Client: I have a target, 4957_t:CDS:1 from Glomeromycetes, and an 83-residue minibinder. The target sequence is MNPSTTLEFMKSCAESSAACINCAQNMRDEGCAQQCRTNAALADCAEKLIALNAPQAINVAQLTIESAKHCNEICCQHQNEHCQACSQAAKNLAESLTHYQTLIKGTH
The starting binder is GLSDDVEVLAALFRPLDPSITTVYYLEEDGTVELPPGTYRATILFQDEGEQTQRSLEFTVELESPEDVEILDEEDLAALLRAQ
How does it sit?

Consultant: It lays strands and a connecting loop across target helices. On strand 1, binder L9 meets target P3, A10 meets L7, and L12 fills a patch made by L7, M10, K11 and A14. Next to them, R14 pairs its charge with target D44 and H-bonds to S17. Loop residues P18, T21 and V23 cover target Q25, A18, N22, A14 and E15, while Y25 on strand 2 rests on L7 and K11. At the other edge, T42 and L44 on strand 4 and Q53 on strand 5 reach M10, T6, A51 and L52. All of this is computed, not measured: a structure prediction model scores the interface of each version, and comparing those scores gives each effect.

Client: Take L26M on strand 2 with L44I on strand 4. L26 only grazes target L7; L44 touches T6, M10 and A51.

Consultant: This variant ranks worse, so the parent stays. M26 still only grazes L7. I44 keeps T6 but loses M10 and A51, perhaps because its branched side chain fills that space differently. The pair is not separated, so neither edit can be blamed alone.

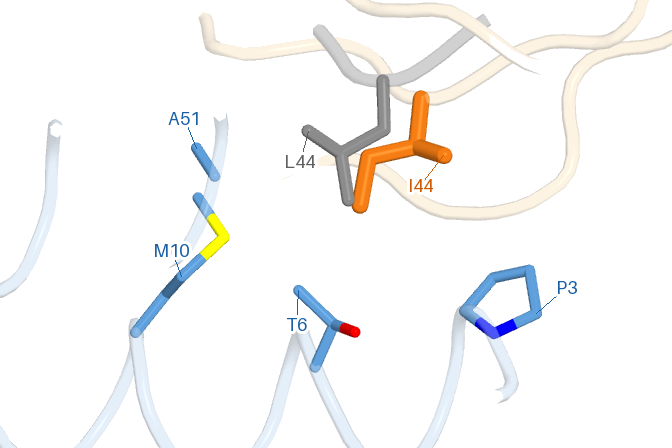
L44I on the binder, old side chain gray and new one orange, with target P3, T6, M10 and A51 in blue. Each close-up shows one of several predicted models, with close polar atoms joined by dashes; a bond that most other predictions lack is treated as absent in the text.

Client: Next, S19Y in the loop, near target N22 and Q25, and T42I on strand 4, where T42 sits on M10.

Consultant: It is predicted to be strongly deleterious, and the parent is unchanged. Yet the contacts look fuller: Y19 also brushes N26, I42 adds E47 to M10, and binder R40 forms a salt bridge with E47. Nothing in that list explains the drop.

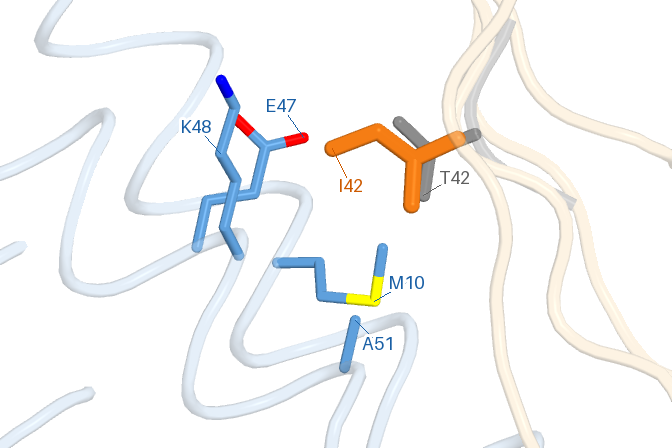
T42I beside target M10, E47, K48 and A51.

Client: What about R14L and L44Q? The first removes the arginine that pairs with target D44; the second puts an amide over T6, M10 and A51.

Consultant: The variant is far inferior by the score, and neither edit is kept. The model finds no reliable placement for either new side chain, so no new contacts can be read. A likely factor is that leucine cannot replace arginine's charge opposite D44, though L44Q may contribute too.

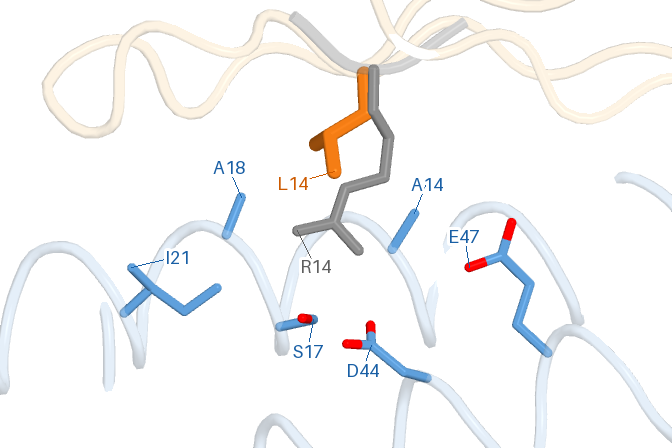
R14L, with target A14, S17, A18, I21, D44 and E47.

Client: Now two trims: L12V in the middle of strand 1, and V23A in the loop over target A14 and E15.

Consultant: It is a poorer predicted binder, and the parent holds. V12 keeps M10 and K11 but loses L7 and A14, and A23 merely grazes A14 and E15. New H-bonds, from P18's backbone to N22 and from T42 to E47, don't make up for it. The smaller side chains probably leave apolar surface less well covered.

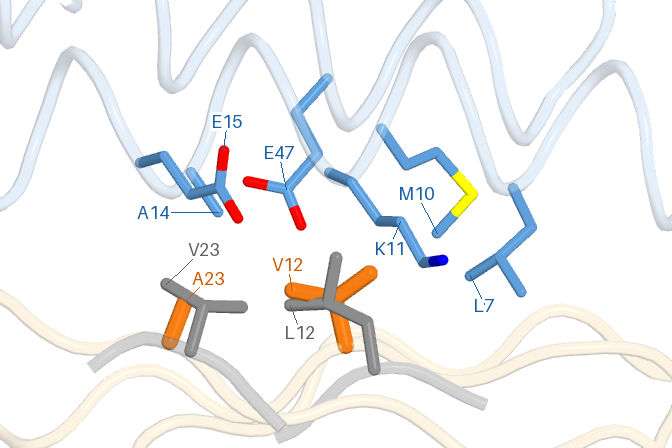
L12V and V23A, with target L7, M10, K11, A14, E15 and E47.

Client: Consider L9Y, facing target P3, with Q53K, facing A51 and L52.

Consultant: This one is predicted to bind much more weakly, so the parent remains. Neither Y9 nor K53 gets a dependable position. One plausible problem is that K53 brings positive charge to a helix already carrying target K48, but L9Y could matter as much.

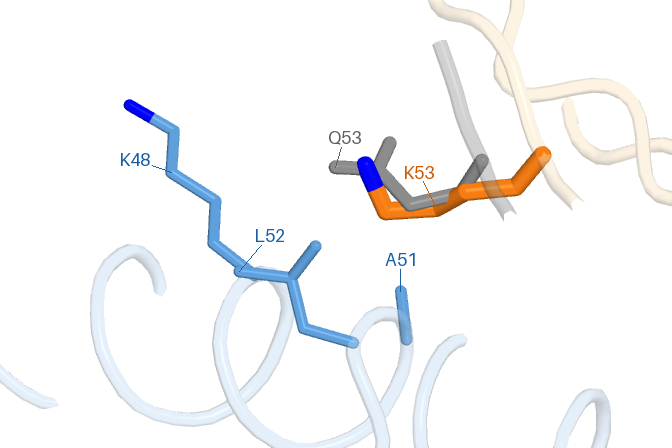
Q53K near target K48, A51 and L52.

Client: Then a bulkier set: A10W and L12F on strand 1, plus Q53I on strand 5.

Consultant: It ranks worse, and none of the three is carried forward. W10 keeps L7 and adds E8, and F12 holds all four of L12's partners. I53, however, leaves A51 and L52 for P3, T6, L7 and M10, while L9 loses P3, V23 loses A14 and L44 loses T6. The added bulk may be shifting the binder, so local gains come with losses elsewhere.

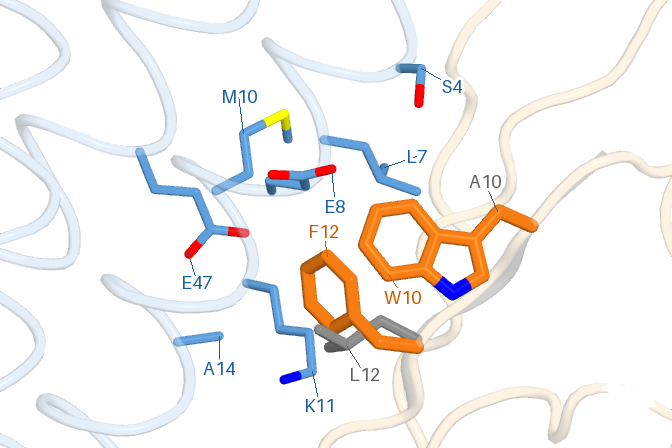
L12F and A10W, the old binder laid onto the new pose, with target S4, L7, E8, M10, K11, A14 and E47.

Client: V23A again, this time with L44I.

Consultant: The variant is inferior by the score; the parent stands. A23 keeps E15, adding a backbone H-bond to it, but loses A14. I44 only skims T6 and L7, and L12 gives up L7 and A14. Both edits have now appeared in two losing variants, always in company. Less apolar contact is the likeliest common thread.

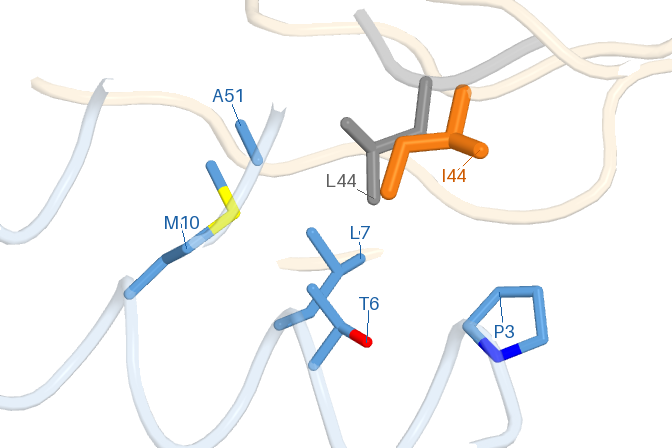
L44I, with target P3, T6, L7, M10 and A51.

Client: Two acids next: T22D, in the loop with no steady target contact, and Q51E on strand 5, which lightly touches P3.

Consultant: It is predicted to be sharply deleterious, so the parent is retained. D22 still meets nothing, E51 loses the light touch on P3, and L44 lets go of M10. Those changes are too small to account for such a fall.

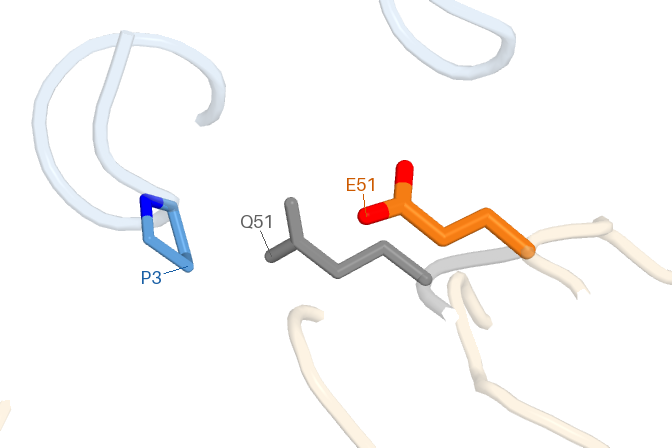
Q51E and target P3.

Client: How does L12H fare alongside T21F, which puts an aromatic ring where T21 meets target A18 and N22?

Consultant: It ranks far worse, leaving the parent as it was. Neither new side chain is placed with confidence. Histidine is more polar than leucine and probably suits the largely apolar L7, M10 and A14 less well, but T21F is not ruled out as a cause.

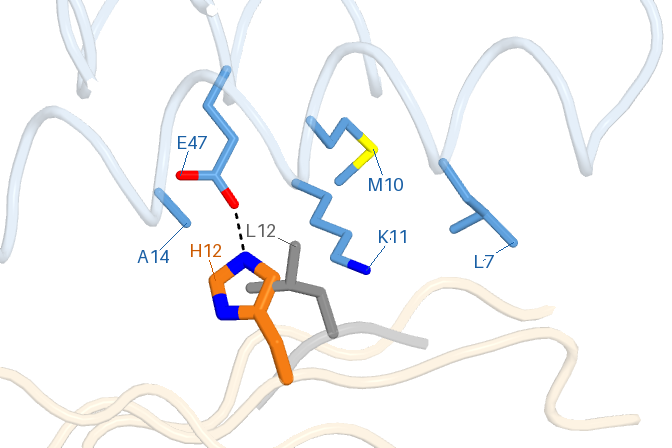
L12H, with target L7, M10, K11, A14 and E47.

Client: D4A, L9E and E50S come together. Only position 9 touches the target, at P3.

Consultant: The result is predicted to be neutral: about level with the parent, which is kept. E9 still rests on P3, and positions 4 and 50 remain clear of the target. Position 9 seems to tolerate a charge here, unless the other two edits offset a cost.

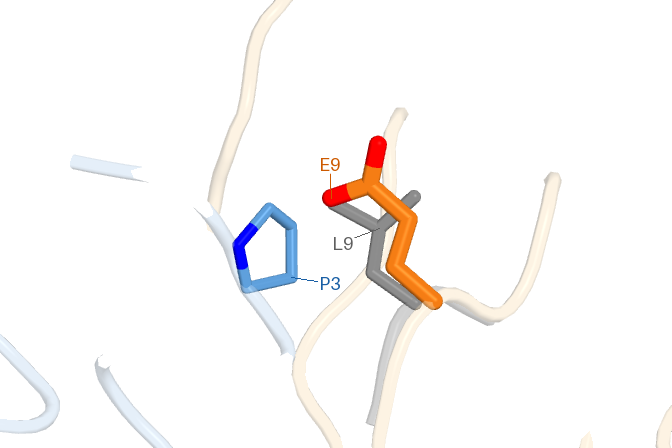
L9E against target P3.

Client: P18A shortens the contact with target Q25, and Y25F removes the hydroxyl from a ring on L7 and K11.

Consultant: This is a poorer predicted binder, and the parent carries on. F25 still covers L7 and K11 but loses the H-bond to K11, while A18 only brushes I21, N22 and Q25. Less contact at one site and a lost polar link at the other both fit the decline.

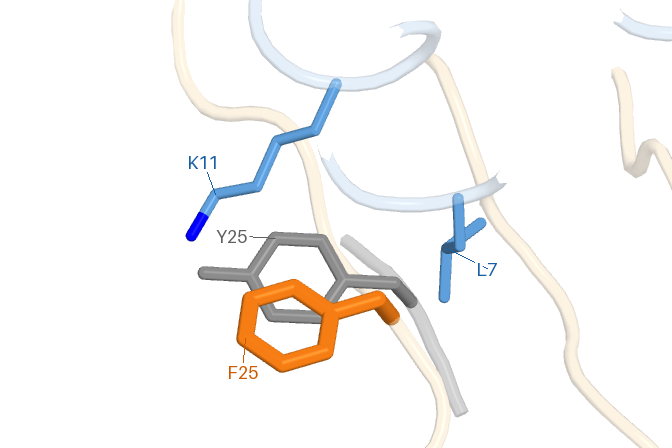
Y25F, with target L7 and K11.

Client: Three at once: L9Y, R14L and V23W.

Consultant: It is predicted to bind far more weakly; the parent is untouched. None of the three gets a trustworthy position. The lost charge opposite D44 is again a reasonable suspect, but L9Y and V23W share the blame.

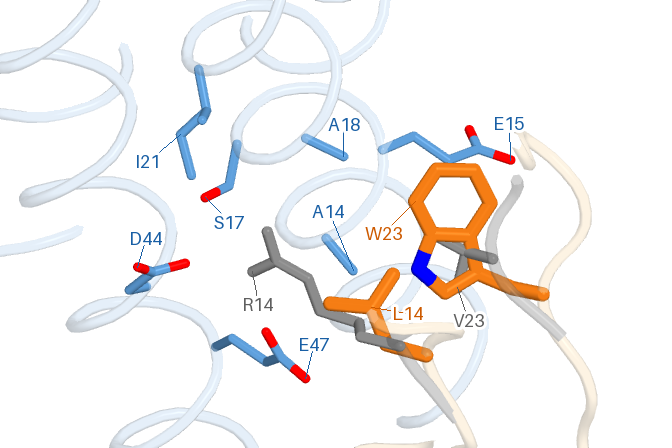
R14L and V23W, with target A14, E15, S17, A18, I21, D44 and E47.

Client: T21E, with P36A and E66D, two positions that don't touch the target.

Consultant: The variant ranks far below the parent, which stays. E21 swaps A18 for A19, keeps N22 and even gains an H-bond to it. The contacts therefore don't explain the loss, and the two distant edits can't be excluded.

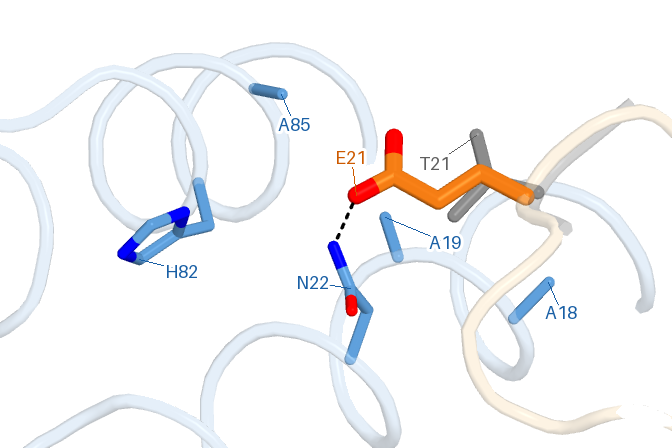
T21E, with target A18, A19, N22, H82 and A85.

Client: What if both loop residues become asparagine, T21N and V23N?

Consultant: It is far inferior by the score, and the parent is kept. N23 trades V23's packing for an H-bond to the backbone of A14, and N21 only grazes its neighbors. The whole binder shifts: L9, A10 and P18 lose P3, L7 and Q25. A polar amide probably replaces valine's apolar contact poorly.

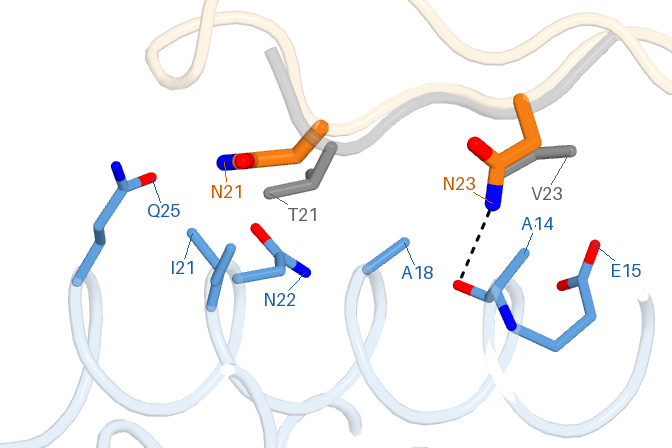
T21N and V23N, the old binder laid onto the new pose, with target A14, E15, A18, I21, N22 and Q25.

Client: L12G strips the side chain from the middle of strand 1, while Q53W puts a large ring on strand 5.

Consultant: It ranks worse, so the parent is unchanged. G12 barely reaches L7. W53 moves to P3 and T6 and H-bonds to the backbone of M1, and binder E57 gains a salt bridge with K48. Those additions don't offset the damage, perhaps because glycine leaves the L12 patch uncovered.

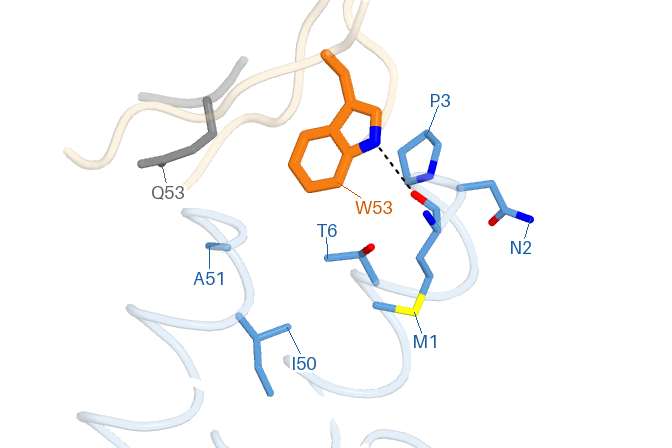
Q53W, the old binder laid onto the new pose, with target M1, N2, P3, T6, I50 and A51.

Client: L9F on target P3, with L26Y on strand 2, near L7.

Consultant: This variant is superior by the score and becomes the new parent, carrying F9 and Y26. F9 still sits on P3, Y26 still only skims L7, and binder E27 now reaches L7. The ring may suit P3 well, but the contacts barely change and don't show which edit helps.

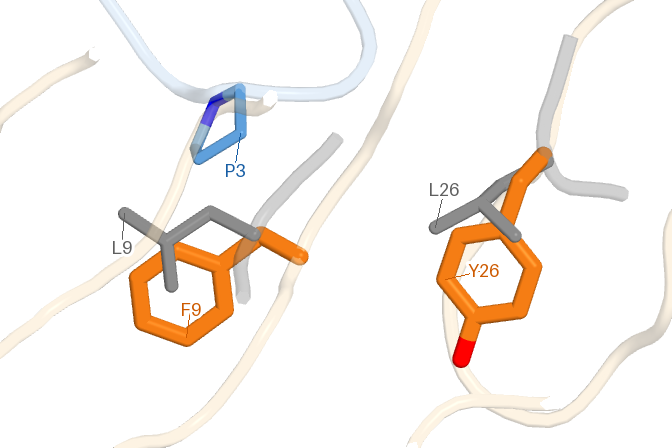
L9F and target P3.

Client: On that parent, L12F, R14Y and Y25W rework three neighboring contacts.

Consultant: It is predicted to be heavily deleterious, and the F9, Y26 parent stays. None of the new rings is placed reliably. Tyrosine cannot supply R14's positive charge for D44, which probably hurts, though the other two edits also alter central contacts.

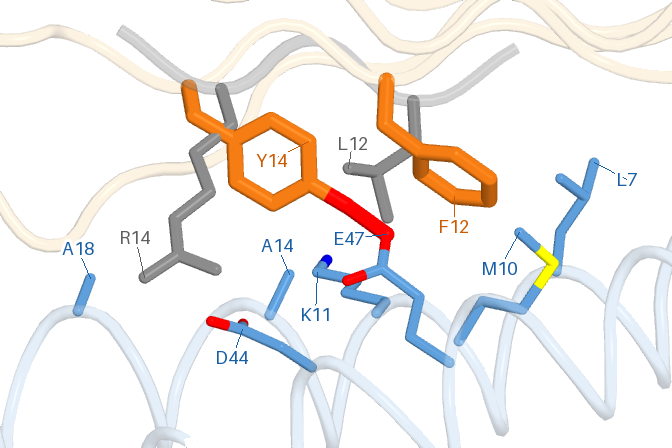
R14Y and L12F, with target L7, M10, K11, A14, A18, D44 and E47.

Client: Next, F9M at P3, L44A over P3, T6 and M10, and Q53E over A51 and L52.

Consultant: It is a better predicted binder, and all three edits join Y26 in the new parent. M9 keeps P3, and E53 keeps A51 and L52. A44 gives up P3 and T6 but holds M10 and gains A51. T42 now packs on E47 and H-bonds to it, and E28 reaches P3. The smaller alanine may allow a closer fit on strand 4, but no single edit is isolated.

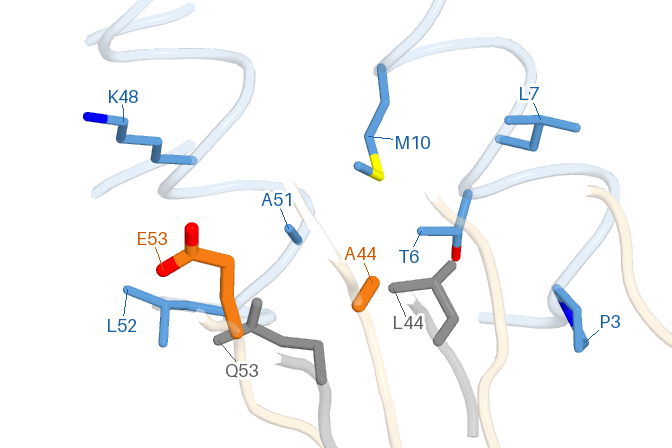
L44A and Q53E, with target P3, T6, L7, M10, K48, A51 and L52.

Client: And M9Q with V23N, on this latest parent?

Consultant: It is predicted to bind much more weakly, so neither edit is kept. Q9 still touches P3. N23 again exchanges packing on A14 and E15 for an H-bond to the backbone of A14, L12 loses L7, and A44 loses M10. As before, asparagine probably gives up apolar contact that valine provides.

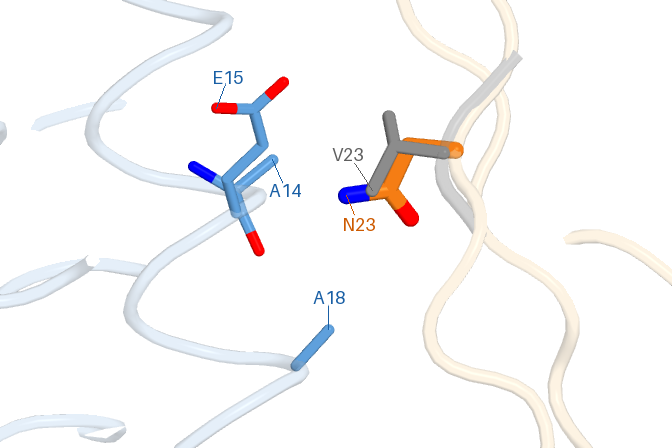
V23N, with target A14, E15 and A18.

Client: So which design finishes on top?

Consultant: The one with M9, Y26, A44 and E53, predicted to be superior to the start: GLSDDVEVMAALFRPLDPSITTVYYYEEDGTVELPPGTYRATIAFQDEGEQTERSLEFTVELESPEDVEILDEEDLAALLRAQ

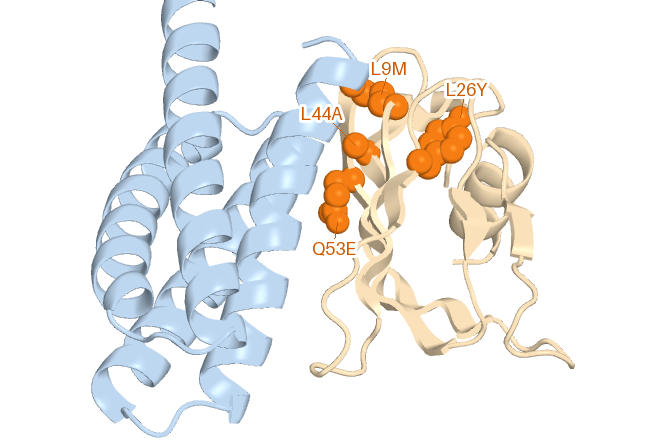
The whole complex, target pale blue and binder pale orange, with the side chains that differ from the start as orange spheres.

Client: What does this target want from a binder?

Consultant: The predictions favor an apolar center with polar contacts around it. Keep leucine at 12, over L7, M10, K11 and A14; every variant that changes it loses. Keep valine at 23 on A14 and E15: alanine, asparagine and tryptophan all appear only in losing variants. Position 14 favors arginine, whose charge answers D44. Tyrosine is the safest choice at 25, and threonine at 21, since every replacement there comes in a losing set.

The edges are more flexible. Position 9 accepts leucine, phenylalanine or methionine on P3, and glutamate costs little in its one test, while tyrosine and glutamine appear only in poor sets. At 44, alanine appears in a winner, isoleucine and glutamine only in losers. At 53, glutamate does well in company, while lysine, isoleucine and tryptophan do not. Avoid trading the central apolar contacts for polar groups, or R14's charge for a neutral side chain. Don't count contacts alone, because some variants gain them and still rank far worse. Most edits come in groups, so these are leanings to test singly.